Our target is small ribosomal subunit protein uS19 from Methanobrevibacter smithii.

Target sequence: MARKIFKYKGYTLEELQDMSLEEVMELFPARQRRSLKRGFLPRQQIVLDKMRKLNKEGSKDGRPVVIRTHCRDMIVLPEMVGTTFGIYNGQNFVEVTIEPEMIGCYFGEFAPTRQKVQHGDPGMGATRSSMFVPLK

Starting nanobody, numbered sequentially along the chain: QVQLQESGGGLVQAGGSLRLSCAASGYTFSSNRIAWYRQAPGKEREFVAAIINIFYTNYADSVKGRFTISRDNAKNTVYLQMNSLKPEDTAVYYCAAYIAINGRLRDYWGQGTQVTVSS

The predicted pose of the binder on its target:
Amino acid sequence: MARKIFKYKGYTLEELQDMSLEEVMELFPARQRRSLKRGFLPRQQIVLDKMRKLNKEGSKDGRPVVIRTHCRDMIVLPEMVGTTFGIYNGQNFVEVTIEPEMIGCYFGEFAPTRQKVQHGDPGMGATRSSMFVPLK
Amino acid sequence: QVQLQESGGGLVQAGGSLRLSCAASGYTFSSNRIAWYRQAPGKEREFVAAIINIFYTNYADSVKGRFTISRDNAKNTVYLQMNSLKPEDTAVYYCAAYIAINGRLRDYWGQGTQVTVSS
């Protein structure tokens, strides 16, 4: 049975992947859009270049290459869906396979730093989207 | 639970074509790297083809130009189109999914489908 089709601002994943970066960034939140319009920082460009090279080369045994990075401010692009990154959280590299629902988010959102116990004060308890992988 | 089911295998004469399917249940493939492997009798399992997304596909040299991997997200299915089949392509074909769960990459395998190419 087909599941509900992912949509971002009315576009399917396939449609997003057919867009240029300039077209895609216009759909992103204002902060991400403005950052991308200035161009990638060198550290962000390194992540993108490494991904493109390694995904194009593949591996001899067919297993995915995990791309480790400290670049927590990298923005998830449609081209990255299906790639596995190791995102640094201050202590470890958290392995994350990019899902369509992550597009437009920052890498750091998926590799949280060590959490402290939250107090019961008002305003605490907000979380990222429901994109966490289920336990099992 | 992630489960994979291959189908489309069978007997075909050399030069013929087959299309294998890998369907998933318990998970949506749209974001997963899917790979095909094959194992001939008395040989080790070998890599055949992989798809990450429309930008990134990889093929073993022995099948490059003859096999095409593709994905239909609406059907939650990955395909392996096998053209110009040779007796050397005879094997059990497996699909595998690689998914990071709880911060670690894990692999899931189907049970396999037999492809037999007669000369």
């Amino acid at each position: 049975m087909a599941r509900k089709i992912f949509k971002y601002k009315g576009y399917t994943l396939e449609e997003l992947q057919d867009m240029s970066l300039e077209e895609v960034m216009e759909l992103f939140p204002a902060r991400q859009r403005r950052s991308l319009k200035r161009g990638f920082l060198p550290r962000q460009q390194i992540v993108l270049d490494k991904m493109r090279k390694l995904n194009k080369e593949g591996s001899k045994d067919g297993r995915p290459v995990v791309i480790r990075t400290h670049c927590r401010d990298m923005i998830v692009l449609p081209e990255m869906v299906g790639t596995t990154f190791g995102i640094y959280n201050g202590q470890n590299f958290v392995e994350v396979t990019i899902e369509p629902e992550m597009i437009g988010c920052y890498f750091g959102e998926f590799a949280p730093t060590r959490q402290k116990v939250q107090h019961g004060d008002p305003g605490m308890g907000a979380t990222r989207s429901s994109m966490f992988v289920p336990l099992k | 639970q992630v489960q994979l089911q291959e189908s489309g295998g069978g007997l075909v004469q050399a030069g013929g074509s087959l299309r294998l399917s890998c369907a998933a249940s318990g998970y949506t493939f749209s974001s997963n790297r899917i790979a095909w492997y094959r194992q001939a009798p008395g040989k080790e399992r070998e890599f055949v083809a992989a798809i990450i997304n429309i930008f990134y596909t990889n093929y073993a040299d022995s099948v490059k130009g003859r096999f095409t991997i593709s994905r239909d997200n609406a059907k939650n299915t990955v395909y392996l189109q096998m053209n110009s089949l040779k007796p050397e392509d005879t094997a059990v074909y497996y699909c595998a999914a690689y998914i990071a769960i709880n911060g670690r990459l894990r692999d899931y395998w189907g049970q396999g489908t037999q492809v037999t190419v007669s000369s």

Every structure and binding effect you will meet here is computed, not measured.

## Mutant 1

With the binder's S to A at position 31 and I to P at position 54, the complex is predicted to hold as before. Both keep their target partners, P100 and Q17 respectively, and A31 adds a backbone hydrogen bond to target G82. The starting design remains our incumbent, the best so far.

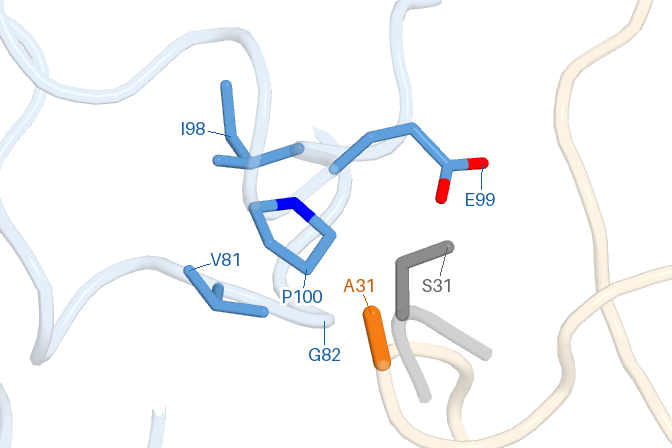
S to A at position 31 near target G82 and P100, with the old side chain gray, the new orange and the target blue. Here and below, any dashes link polar atoms that lie close in one sampled model; the discussion ignores those that don't recur across predictions.

## Mutant 2

If we make S to A at position 31, I to L at 52 and I to R at 54, predicted binding is essentially untouched. L52 preserves the packing against target N55 and G82. R54 forms a salt bridge with target D18, yet the combination gains nothing overall.

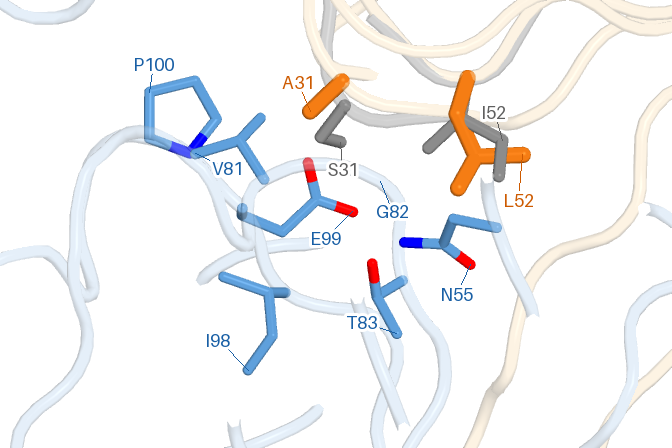
S to A at position 31 and I to L at 52, near target N55, G82 and P100.

## Mutant 3

Next come R to I at position 33 and N to Q at 58: modelled binding holds. In a shifted pose, I33 still touches target P64 but cannot donate arginine's hydrogen bond to G62. Q58 bonds to the target backbone at S59 instead of N55 and K56.

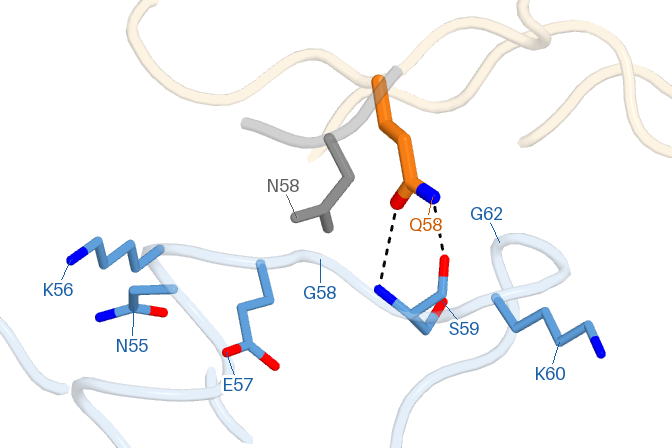
N to Q at position 58, beside target N55, K56 and S59.

## Mutant 4

As a result of Y to Q at position 56, N to H at 58 and I to D at 101, predicted affinity is neither gained nor lost. The binder shifts, giving up Y56's packing on the target's M51, R52 and N55 and its hydrogen bond to E79. None of the new residues makes much contact. Fresh bonds from binder S30 and S31 to target E99 may compensate.

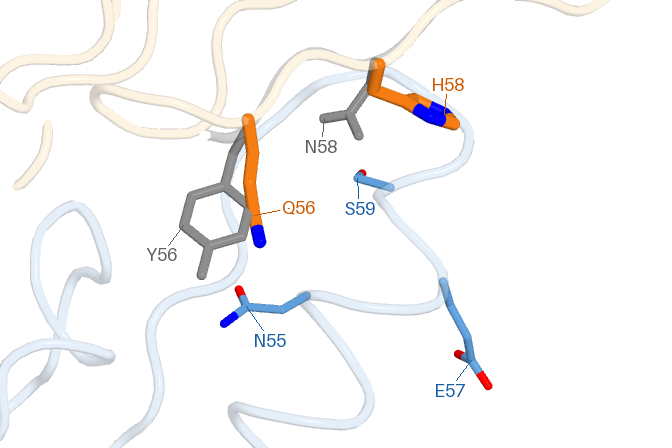
Y to Q at position 56 and N to H at 58 near target N55, E57 and S59, with the old binder overlaid on the new pose.

## Mutant 5

Relative to the incumbent, S to I at position 31, R to T at 33 and A to M at 100 weaken the predicted association. I31 packs more widely, but hydrogen bonds to target G62 and T97 disappear, as does binder G103's backbone pairing with target E95. Perhaps methionine crowds CDR3, though we cannot single it out.

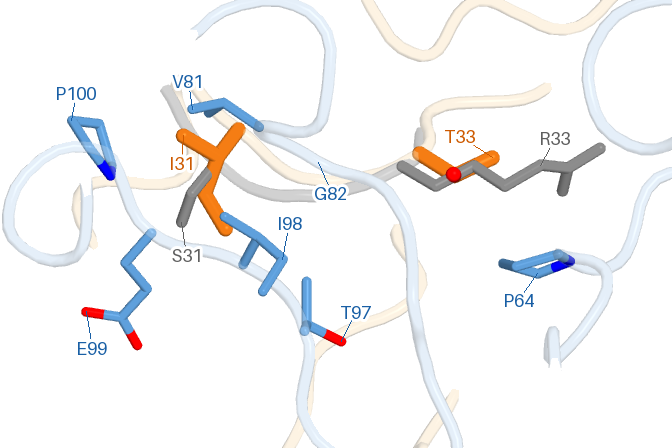
S to I at position 31 and R to T at 33, near target P64, E99 and P100.

## Mutant 6

The replacement S to L at position 30 is predicted to be affinity-lowering. Leucine settles against target P100, but the pose moves, and binder R33 and Y37 lose their hydrogen bonds to target G62. A small hydrophobic gain seems to cost the grip on that loop.

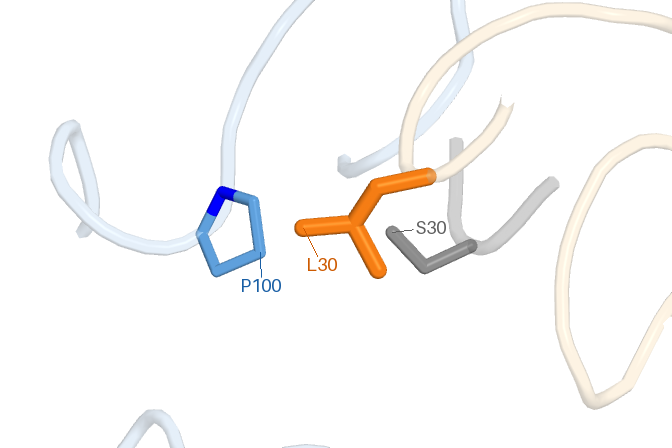
S to L at position 30, beside target P100.

## Mutant 7

With S to K at position 30, I to T at 54 and F to H at 55, the modelled complex stays about as stable. H55 hydrogen-bonds to target Q17 and D18. Possibly offsetting that, K30 approaches the similarly positive target R3, and binder N53 lets go of the target backbone at E79 and V81.

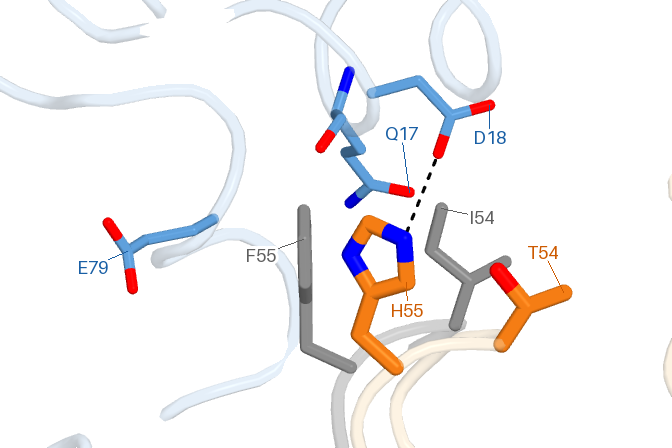
F to H at position 55 and I to T at 54, near target Q17, D18 and E79.

## Mutant 8

If we make R to Q at position 33 alone, binding is expected to improve slightly. Glutamine keeps the bond to target G62 and the contact with P64, while a shifted pose brings binder S30 and S31 to target E99. Shedding positive charge near target R63 may help, though earlier mutants that did so alongside other replacements showed no gain. This becomes the incumbent.

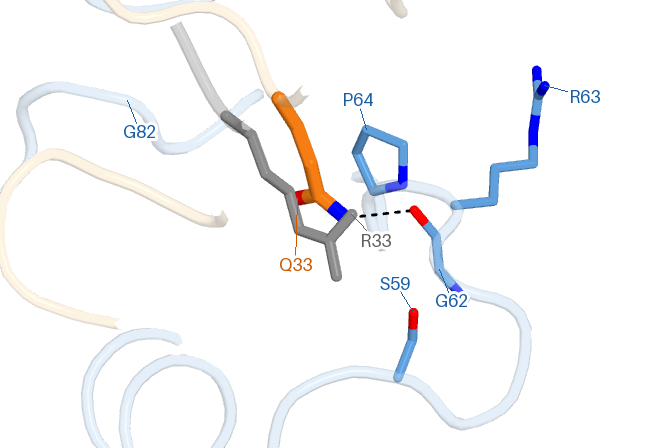
R to Q at position 33, beside target G62, R63 and P64.

## Mutant 9

Now consider Q to Y at position 33 with I to R at 54: predicted binding improves. Tyrosine retains the bond to target G62 and lays its ring along G62, R63 and P64. R54 pairs with target D18, as it did without net benefit in mutant 2. That points toward the tyrosine without isolating it. We carry both forward.

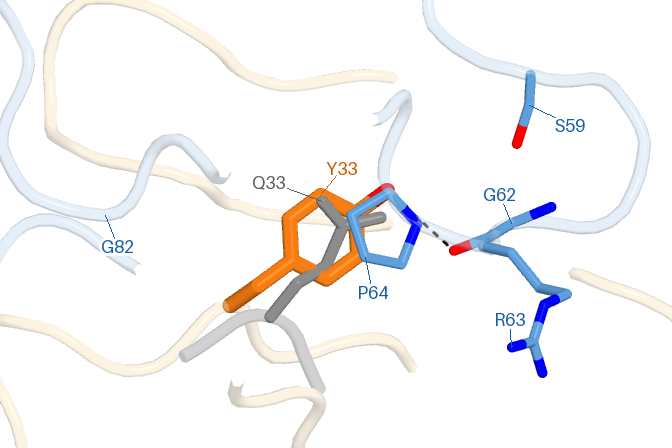
Q to Y at position 33, beside target G62, R63 and P64.

## Mutant 10

As a result of I to T at position 99 and D to W at 107, computed affinity falls. Tryptophan reaches target P64, but binder Y98 leaves target R63, and binder A100 loses target V96 and T97. The bulky ring may be unsettling CDR3.

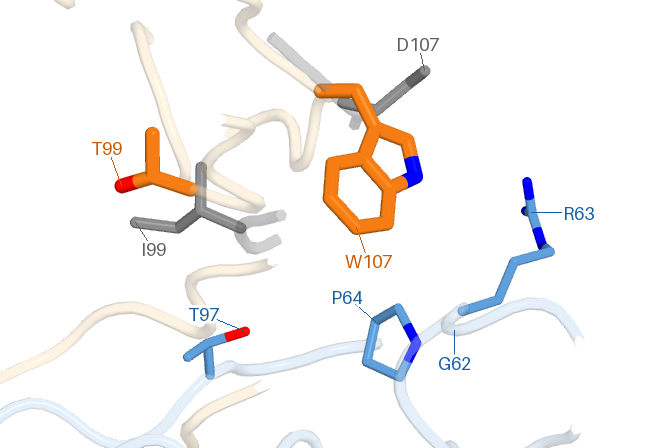
D to W at position 107 and I to T at 99, near target R63, P64 and T97.

## Mutant 11

Relative to the incumbent, T to N at position 28, S to A at 30 and T to S at 57 hardly alter the predicted association. N28 adds a hydrogen bond to target R3, while A30 and S57 find no lasting partner.

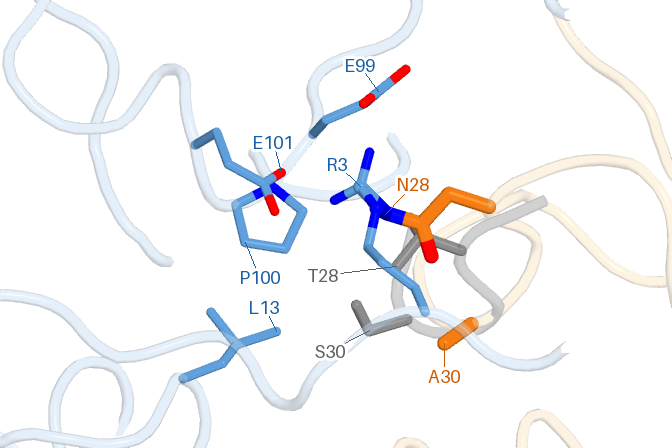
T to N at position 28 and S to A at 30, near target R3 and P100.

## Mutant 12

The replacement I to Q at position 52 is computed to be affinity-lowering. Isoleucine rests against target N55 and G82; glutamine adds hydrogen bonds to N55 and T83, but binder Y37 loses its bond to target G62. The new bonds may not repay the cost of stripping water from an amide.

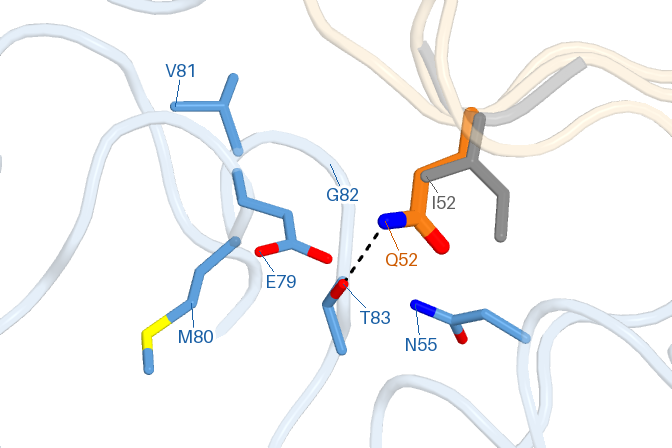
I to Q at position 52, among target N55, G82 and T83.

## Mutant 13

Owing to T to N at position 28, S to A at 31 and I to P at 52, the modelled complex weakens. Proline only grazes target N55 and G82, and binder Y37 and N53 lose bonds to target G62 and E79 respectively. Lost packing at position 52 is a plausible cause.

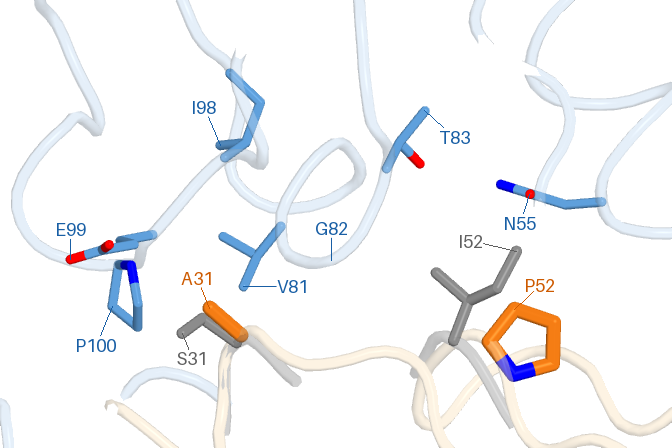
S to A at position 31 and I to P at 52, near target N55, G82 and E99.

## Mutant 14

If we make T to E at position 28, I to S at 99 and L to V at 105, predicted binding barely changes. The first two keep their contacts. V105 trades target P64 and E95 for S130 and F132, apparently an even exchange.

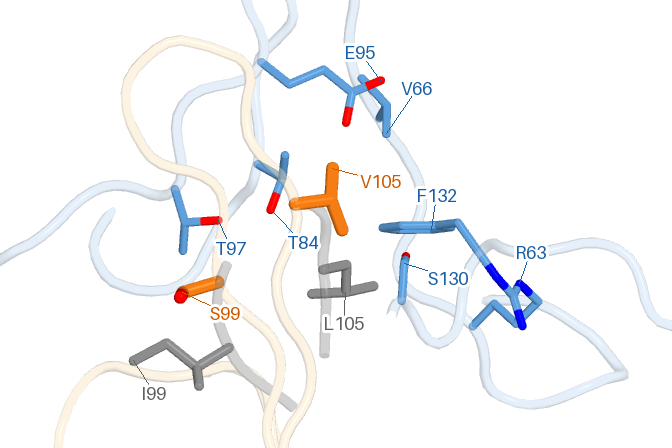
L to V at position 105 and I to S at 99, near target T97, S130 and F132.

## Mutant 15

Here it is S to A at position 31 alone that concerns us: computed binding holds. Its contact moves from target E99 to V81, and the serine hydroxyl appears dispensable.

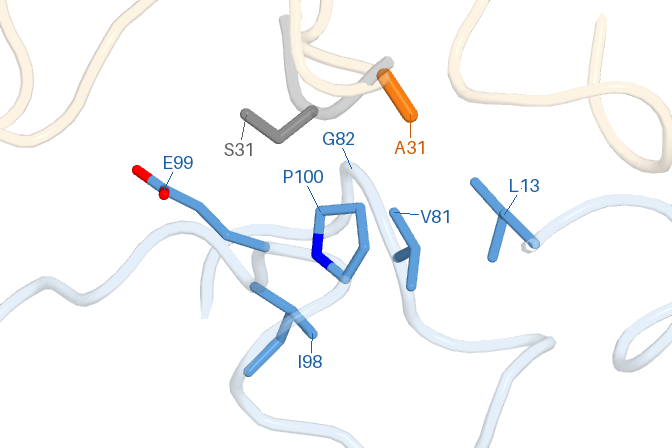
S to A at position 31, near target V81 and E99.

## Mutant 16

With T to N at position 28 and S to A at 31, expected affinity neither rises nor falls. N28 hydrogen-bonds to target R3, and A31 disengages. This is mutant 13 without the proline, which implicates P52 in that loss.

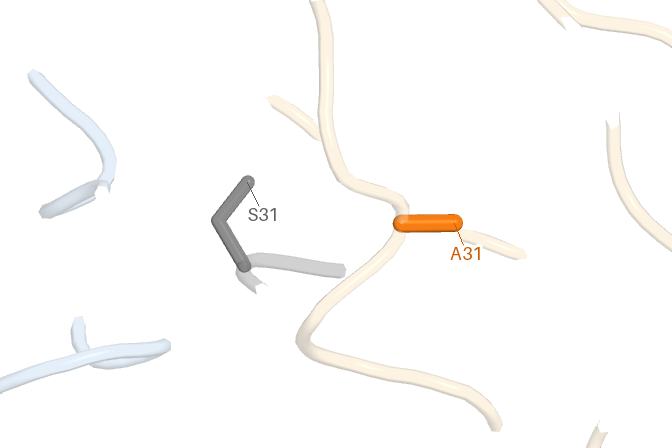
S to A at position 31, with the old binder overlaid on the new pose and no target residue close enough to draw.

## Mutant 17

Relative to the incumbent, T to N at position 28, N to L at 32 and F to L at 55 strengthen the predicted association. N28 leaves target R3 to hydrogen-bond with E101, L55 keeps phenylalanine's target partners Q17 and E79, and L32 has no stable target contact. The E101 bond also appears in mutant 13, so the contacts do not readily explain the gain. All three join the incumbent.

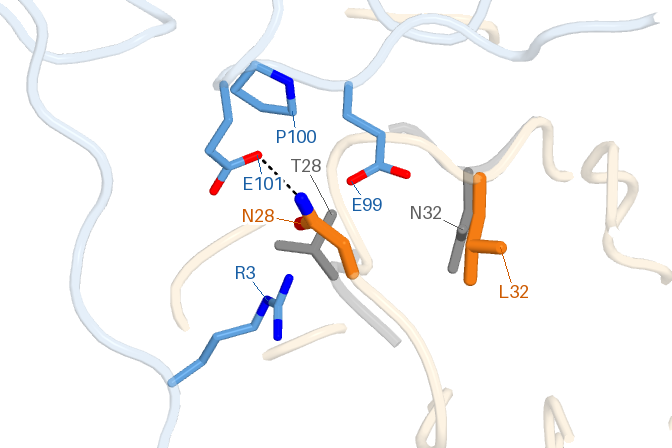
T to N at position 28 and N to L at 32, with target R3 and E101.

## Mutant 18

The replacement T to S at position 57 is predicted to be affinity-preserving. Neither side chain engages the target steadily, and the incumbent stands.

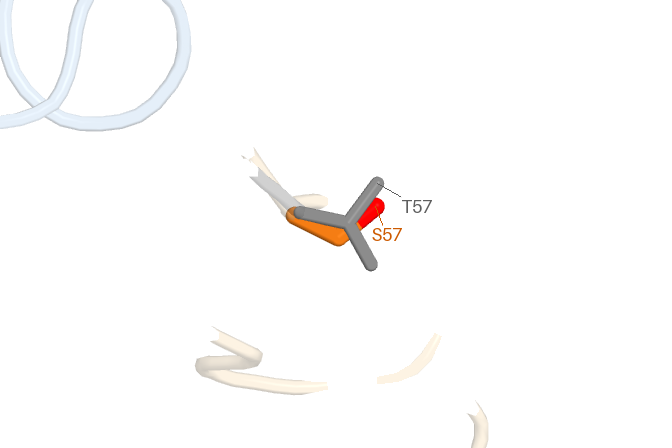
T to S at position 57, with no target residue close enough to draw.

## What the predictions favor

Our best design is mutant 17, predicted to bind far better than the start. It carries T to N at position 28, N to L at 32, R to Y at 33, I to R at 54 and F to L at 55.

Final sequence: QVQLQESGGGLVQAGGSLRLSCAASGYNFSSLYIAWYRQAPGKEREFVAAIINRLYTNYADSVKGRFTISRDNAKNTVYLQMNSLKPEDTAVYYCAAYIAINGRLRDYWGQGTQVTVSS

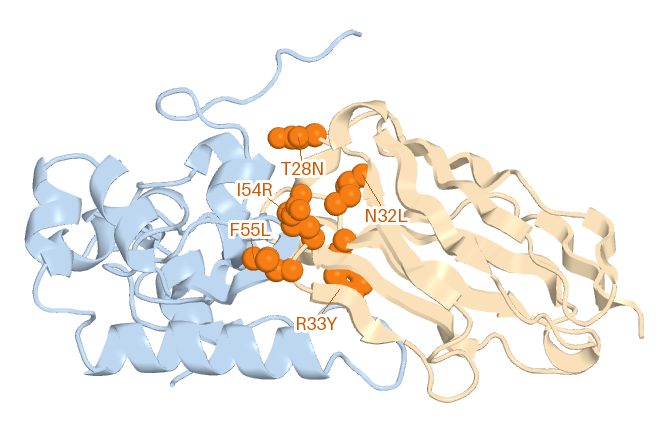
The final complex, target pale blue and binder pale orange, with side chains that differ from the start as orange spheres.

So what does this target want? At its D61 to P64 loop, the predictions favor binder aromatics: Y33 and Y37, which pack and hydrogen-bond to the backbone, supported by F47 and Y98. Against target N55 and G82, they favor a branched hydrophobic residue, I or L, at binder position 52.

Nearby, the best design sets binder R54 against target D18, and binder N53, L55 and Y56 around target E79, though this region tolerates alternatives. Binder A100, G103 and L105 hold target E95 to T97 through their backbones. Binder N28, L32 and L55 earn their support only as a group, while positions 31 and 57 accept small substitutes.

In the binder, the predictions disfavor Q or P at 52, L at 30, and the combinations that put bulky residues at 100 or 107. Each of those mutants gains a contact while losing established ones, so always ask what a new contact displaces.